Side-chain swaps in a minibinder against a halobacterial output domain

The target is the halobacterial output domain-containing protein from Halobacteria.

Target sequence: MTDESERSSADEQDVTTEPVRAQYEWSSTAPSTAVIETVAIAVNRAPTTLEPLYESLDPDALDTLLRPTGSASSDVETVTVSFNFADWQVTVHSRGDVIVRANSDER

Starting binder sequence: PNSLFNVAALKNPVEGLRLLLEVVIFYGRIRSREARREAARYARRIAEKFPGNPDLQEIYEKLKNAKSNEVFDEIRAIVERLLAAQ

This is the structural model for those sequences.
Amino acid sequence: MTDESERSSADEQDVTTEPVRAQYEWSSTAPSTAVIETVAIAVNRAPTTLEPLYESLDPDALDTLLRPTGSASSDVETVTVSFNFADWQVTVHSRGDVIVRANSDER
Amino acid sequence: PNSLFNVAALKNPVEGLRLLLEVVIFYGRIRSREARREAARYARRIAEKFPGNPDLQEIYEKLKNAKSNEVFDEIRAIVERLLAAQ
């Protein structure tokens, strides 16, 4: 007598929040492009189905902040930018790392 | 270096339009000056592969000369209309 309401709880997504990491060269790939590519990998979706990046941050500002422009590179400080992109938390490092993890709604 | 979009494998202008749609949707998710430059670069390569196609050439010129990210929406609409007419 343990029939269950067949209420198909549409929440079948088991949240396995393993971060996805990718490495880029900012001289070759813009950080904003790298974010979209890495998020697409993390969520296993075509990039064209993702939320627009420009709704989450200014992509020109991100690119300018992280992409060195031939300045004297002695003692270049490491820069890290973290932000929310839809349901994901994204971290971008000046040395080329992009890290994507499922966003925790319970901050 | 890899290419996000494979222009060399295109066989005809219709495939070129389909790839161009993917290009502008992808870079339209970004909307940066660099995204506009990259989309224009892909559009150039597609137009060069099919040089008798005036639609591909006009799309490239529009992306090349764009001063704002609204161009991504404009090109997407153009390409979708052209593909629907196939």

All structures and binding outcomes described here are computed predictions, not measurements.

1. The first candidate changes binder isoleucine 25 to threonine and serine 32 to histidine. Ile25, in the first helix, rests against target Thr48, while the binder's Ser32, in the following loop, lies against target Pro59. The modelled interface deteriorates sharply, and the starting sequence remains the working design. The binder has no reliable placement on the target. Threonine may offer too little nonpolar surface, or histidine may crowd the proline, but the two effects cannot be separated.

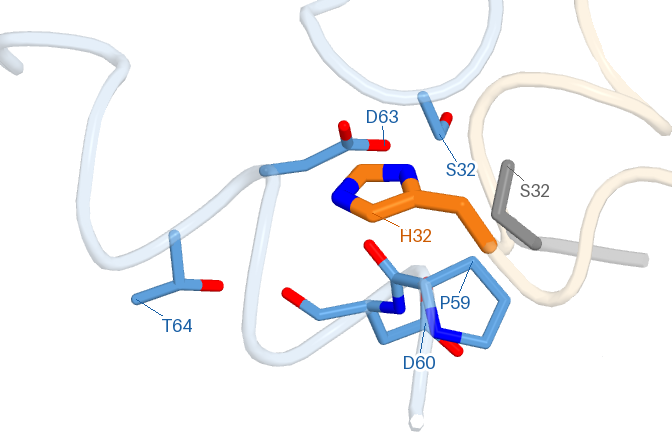
Binder serine 32 to histidine, overlaid on the earlier pose, with the old side chain gray, the new one orange, and target residues including Pro59, Asp60 and Asp63 blue. Here and below, any dashes link polar atoms that lie close in one sampled model; the text counts only contacts that most of the models share.

2. Near the binder's N-terminus, this candidate swaps leucine 4 to glutamine. Leu4 sits in a loop and leans on target Glu37. The swap is predicted to stabilize the complex and enters the working design. Gln4 makes no lasting contact with the target, so the contacts do not explain the gain. Possibly a polar amide is better suited than a greasy side chain to a spot beside a carboxylate.

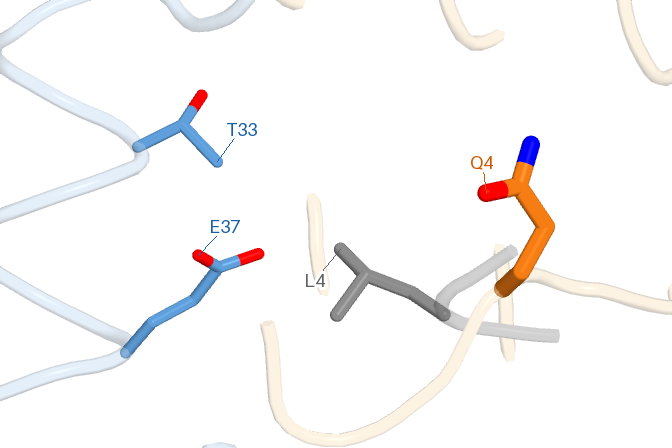
Binder leucine 4 to glutamine, with target Thr33 and Glu37.

3. Binder serine 32 goes to threonine, in the loop where the serine meets target Pro59. The modelled interface deteriorates badly, and the serine stays. No trustworthy arrangement of the two chains emerges. Threonine keeps the hydroxyl and adds only a methyl branch, which suggests that the loop has little spare room or needs a backbone shape that branching disfavors. A tight fit would also be consistent with the histidine candidate.

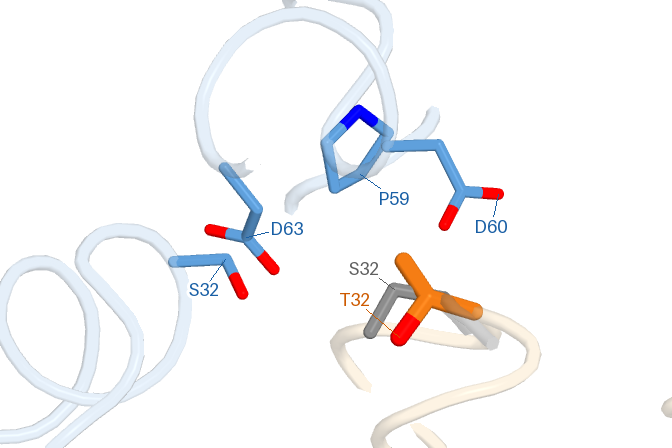
Binder serine 32 to threonine, near target Pro59, Asp60 and Asp63.

4. In the same binder loop, the swap is arginine 31 to glutamate. Arg31 lies against the ring of target Tyr54. This is predicted to destabilize the complex greatly and is not kept. The binder's position becomes too uncertain to assign contacts. Arginine can lay its flat, positively charged end over an aromatic ring, whereas glutamate is shorter and brings negative charge to an already acidic target. Either difference could matter.

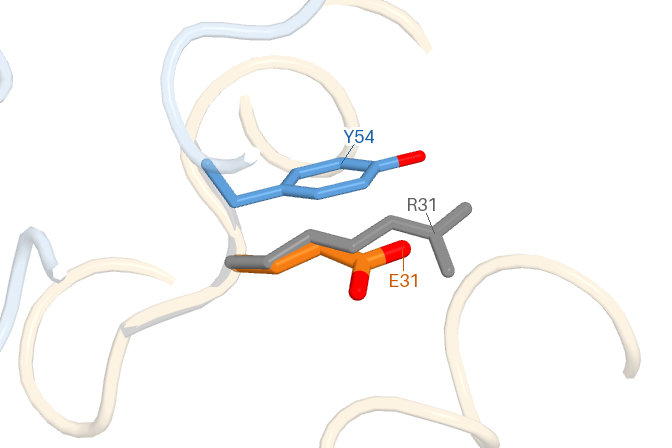
Binder arginine 31 to glutamate, beside target Tyr54.

5. At the end of the binder's first helix, isoleucine 30 changes to lysine. Ile30 nestles against Ser32, Thr33 and Ile36 on a target helix. A large deterioration of the modelled interface follows, leaving the working design unchanged. The candidate finds no well-defined seat on the target. The likely cost is that a flexible, charged side chain replaces a compact hydrocarbon next to the nonpolar target Ile36.

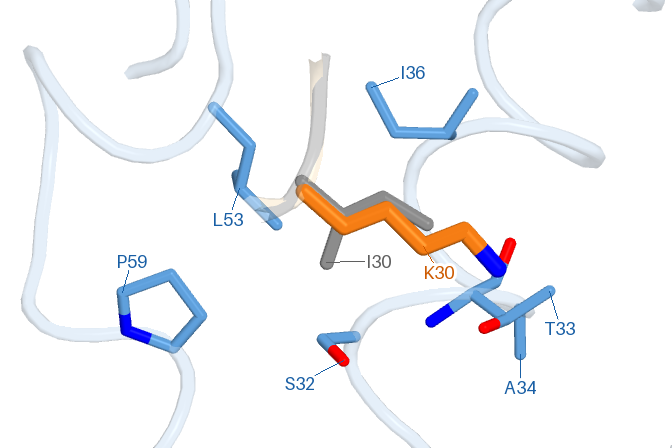
Binder isoleucine 30 to lysine, overlaid on the earlier pose, with target Ser32, Thr33, Ile36 and Leu53.

6. Two binder swaps come together, proline 1 to lysine and arginine 31 to isoleucine. Pro1 only grazes target Glu37, while Arg31 rests on target Tyr54. The pair is predicted to destabilize the complex severely, and neither swap is carried forward. There is no dependable bound structure to inspect. Losing the arginine is a plausible cause, given the glutamate result, although Lys1 may contribute.

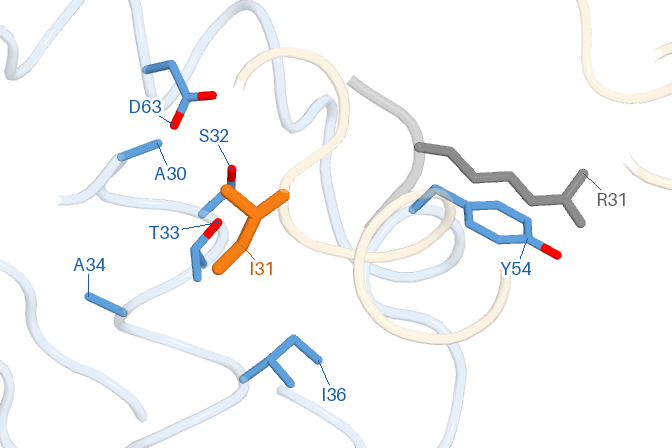
Binder arginine 31 to isoleucine, overlaid on the earlier pose, with target residues including Thr33, Ile36 and Tyr54.

7. This candidate takes binder asparagine 2 to methionine and arginine 31 to phenylalanine. Asn2, in the N-terminal loop, brushes target Glu37, and Arg31 contacts target Tyr54. The modelled interface deteriorates, though less than with the earlier Arg31 replacements, and both swaps are dropped. Met2 now lies against Glu37, and Phe31 keeps the contact with Tyr54. A flat ring may partly stand in for arginine's flat end, but the methionine could also account for the milder loss.

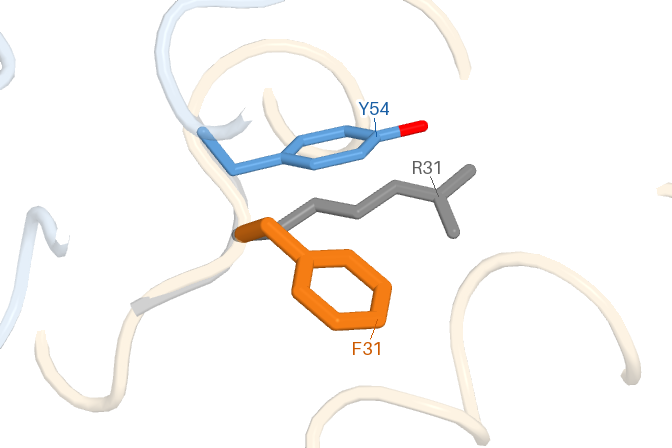
Binder arginine 31 to phenylalanine, beside target Tyr54.

8. Here the binder swaps are proline 1 to histidine and isoleucine 30 to leucine. Pro1 has only a glancing contact with target Glu37, whereas Ile30 sits against target Ser32, Thr33 and Ile36. Together they are predicted to destabilize the complex strongly, so the working design stands. How this candidate would dock is unresolved. Leucine matches isoleucine in size but branches farther from the backbone, so shape may matter at position 30, unless His1 is responsible.

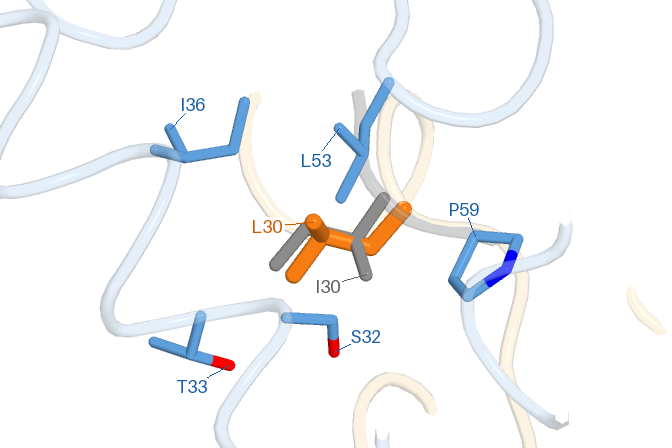
Binder isoleucine 30 to leucine, among target Ser32, Thr33, Ile36, Leu53 and Pro59.

9. A single swap, arginine 31 to valine, alters the binder loop residue that meets target Tyr54. The modelled interface deteriorates steeply, and Arg31 is retained. The prediction yields no convincing bound position. Valine is probably too short to cover the tyrosine ring, and like glutamate and isoleucine it offers neither a positive charge nor an aromatic face.

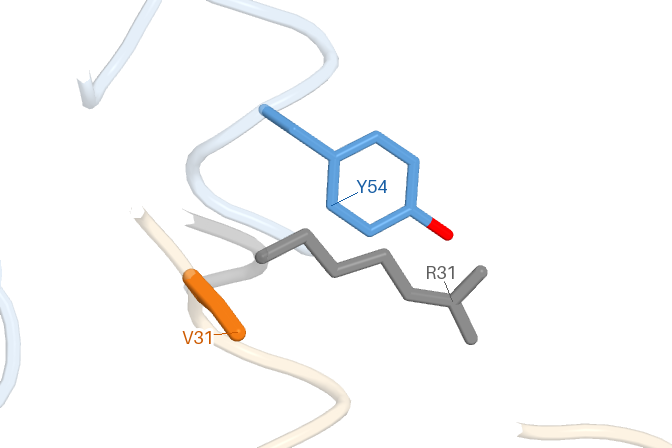
Binder arginine 31 to valine, overlaid on the earlier pose, with target Tyr54.

10. Binder isoleucine 30 goes to threonine, where the first helix meets target Ser32, Thr33 and Ile36. The swap is predicted to destabilize the complex by a wide margin and is set aside. New contacts cannot be read with any certainty. Threonine branches as isoleucine does, but it is smaller and carries a hydroxyl, so branching alone appears insufficient without the nonpolar bulk.

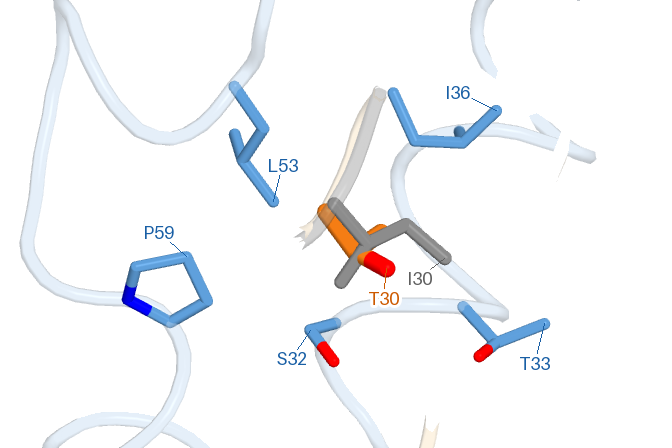
Binder isoleucine 30 to threonine, with target Ser32, Thr33, Ile36, Leu53 and Pro59.

11. Also in the binder's first helix, this candidate changes tyrosine 27 to lysine. Tyr27 makes only faint contact with target Thr33. The modelled interface deteriorates heavily, and the tyrosine stays. The binder no longer has a clear position, a loss that so slight a contact does not explain. The ring may support the binder's own fold or help position neighboring interface residues.

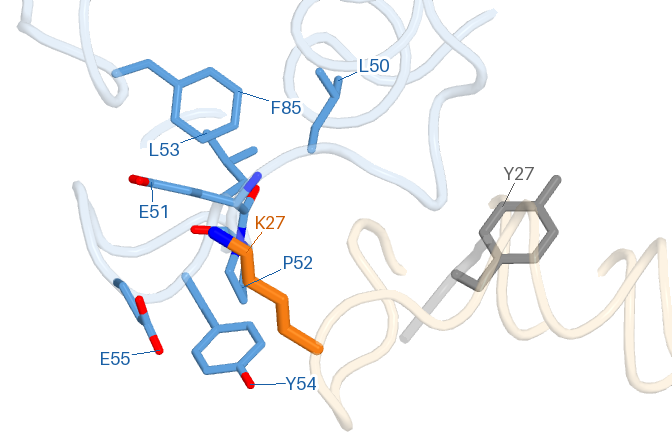
Binder tyrosine 27 to lysine, overlaid on the earlier pose, with target Leu50 through Glu55 and Phe85.

12. The swap is binder isoleucine 30 to arginine, at the contact with target Ser32, Thr33 and Ile36. It is predicted to destabilize the complex greatly and is discarded. No credible docking results. As with lysine, a long, charged side chain probably fits this patch poorly. Taken together, the lysine, leucine, threonine and arginine candidates suggest a site that needs both isoleucine's nonpolar character and its shape.

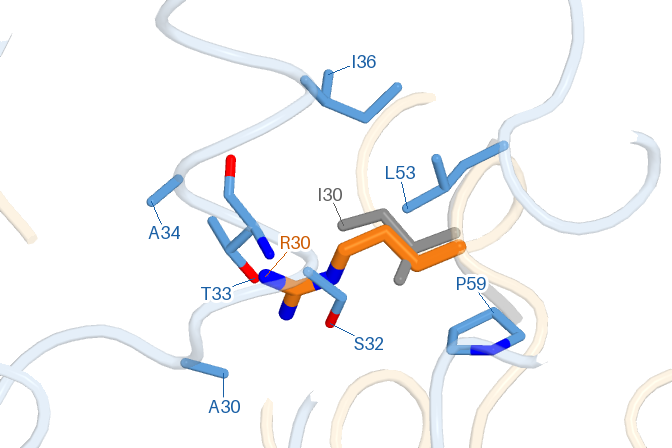
Binder isoleucine 30 to arginine, overlaid on the earlier pose, with target Ser32, Thr33, Ile36 and Pro59.

13. One position earlier in that helix, binder arginine 29 changes to isoleucine. The Arg29 side chain hydrogen-bonds to the backbone of target Thr48 and Leu50, and its own backbone bonds to that of target Leu53. The modelled interface improves greatly, and Ile29 joins Gln4 in the working design. Ile29 fits against target Ile36, Thr48 and Pro52, keeps the backbone bond to Leu53 and adds one to target Tyr54. Covering this largely nonpolar surface is probably worth more than the lost hydrogen bonds, which require a flexible, charged group to hold still and shed water.

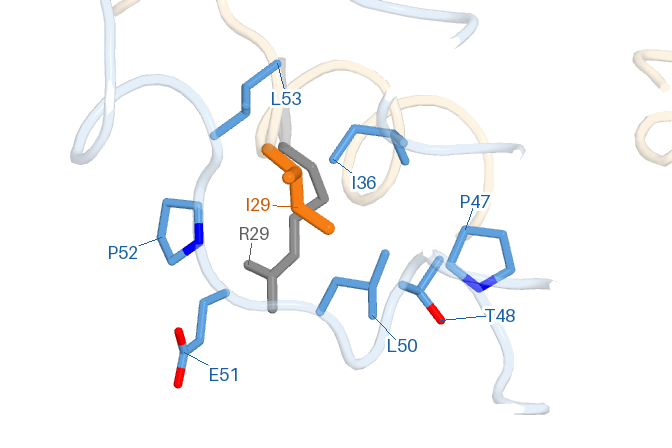
Binder arginine 29 to isoleucine, with target Ile36, Thr48, Leu50, Pro52 and Leu53.

14. Early in the binder's second helix, the swap is glutamate 34 to tyrosine. Glu34 lightly touches target Ala30, Asp63 and Arg67. The modelled interface is essentially unchanged, and the working design keeps the glutamate. Tyr34 settles against Ala30 and Arg67. Its closer contact may simply offset a lost attraction between glutamate and arginine, or this position may contribute little either way.

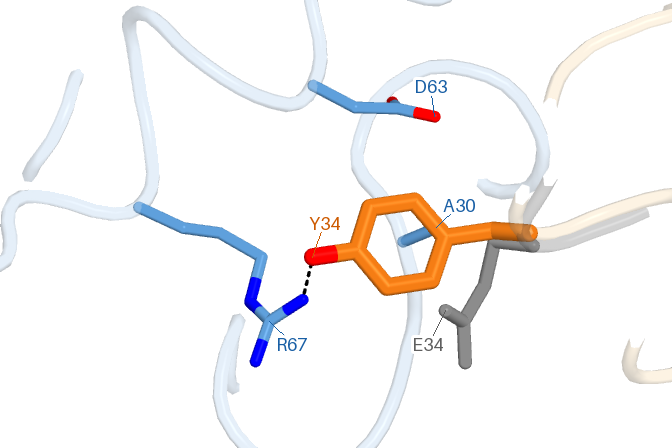
Binder glutamate 34 to tyrosine, with target Ala30, Asp63 and Arg67.

15. This candidate swaps binder asparagine 2 to proline, in the N-terminal loop, and arginine 45 to glutamate, in the second helix. Neither old residue holds a consistent contact with the target in the working design. The pair is predicted to stabilize the complex, and both are carried forward. Pro2 rests against target Glu37, while Glu45 gains no persistent contact. Proline may stiffen the terminus against the target, and glutamate may alter charge interactions within the binder, but neither swap can be credited alone.

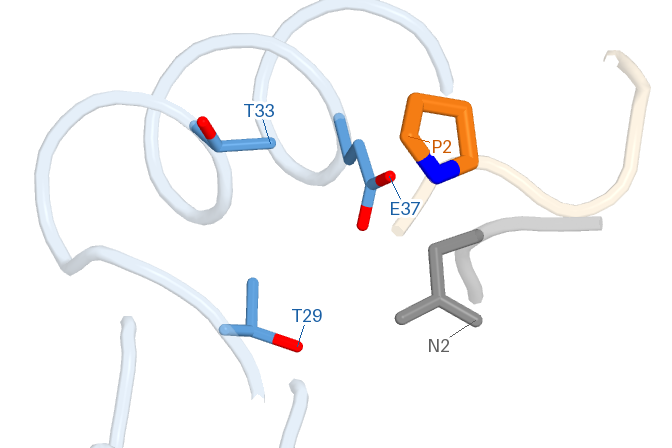
Binder asparagine 2 to proline, with target Thr29, Thr33 and Glu37.

16. Binder phenylalanine 26 goes to glutamine, together with arginine 31 to isoleucine. From the first helix, Phe26 covers target Thr33, Ile36 and Pro47, and Arg31 lies on target Tyr54. The modelled interface deteriorates drastically, and neither swap is kept. The bound arrangement becomes uncertain. A polar amide would be a poor substitute for a ring on this mostly nonpolar patch, but Ile31 also appears in candidate 6 and could explain the loss by itself.

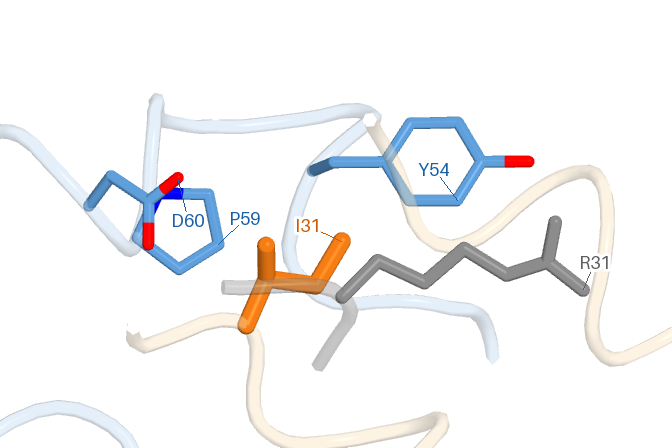
Binder arginine 31 to isoleucine, with target Tyr54, Pro59 and Asp60.

The best design overall is candidate 15, which carries asparagine 2 to proline, leucine 4 to glutamine, arginine 29 to isoleucine and arginine 45 to glutamate. Its modelled interface improves greatly on the starting one and is predicted with confidence.

Final binder sequence: PPSQFNVAALKNPVEGLRLLLEVVIFYGIIRSREARREAARYAREIAEKFPGNPDLQEIYEKLKNAKSNEVFDEIRAIVERLLAAQ

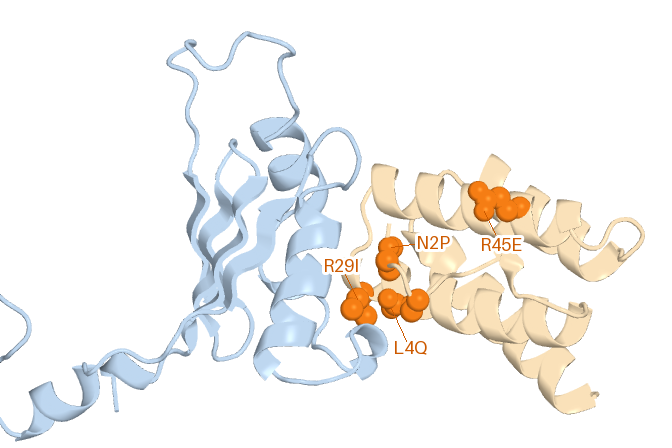
The whole final complex, with the target pale blue, the binder pale orange and the side chains that differ from the start as orange spheres.

The predictions favor a binder whose first helix ends in a nonpolar cluster around target Ile36. Binder Ile29, the source of the largest gain, also reaches target Pro52, and binder Ile30, which no tested replacement matches, fits against target Ser32 and Thr33. Binder Phe26 and Ile25 extend the cluster to target Pro47 and Thr48, respectively, although neither is tested alone. A backbone hydrogen bond ties binder position 29 to target Leu53.

In the following loop, the predictions favor arginine at binder position 31, against target Tyr54, and a small serine at position 32, against target Pro59. Binder Arg33, which is never varied, forms a salt bridge and a backbone hydrogen bond with target Asp60. The binder's edges allow more freedom: glutamine is preferred to leucine at position 4, Pro2 and Glu45 help as a pair, and position 34 accepts glutamate or tyrosine. The swaps to avoid, on these predictions, are charged or polar side chains at binder position 30, acidic or short branched ones at 31, added bulk at 32, and lysine in place of Tyr27.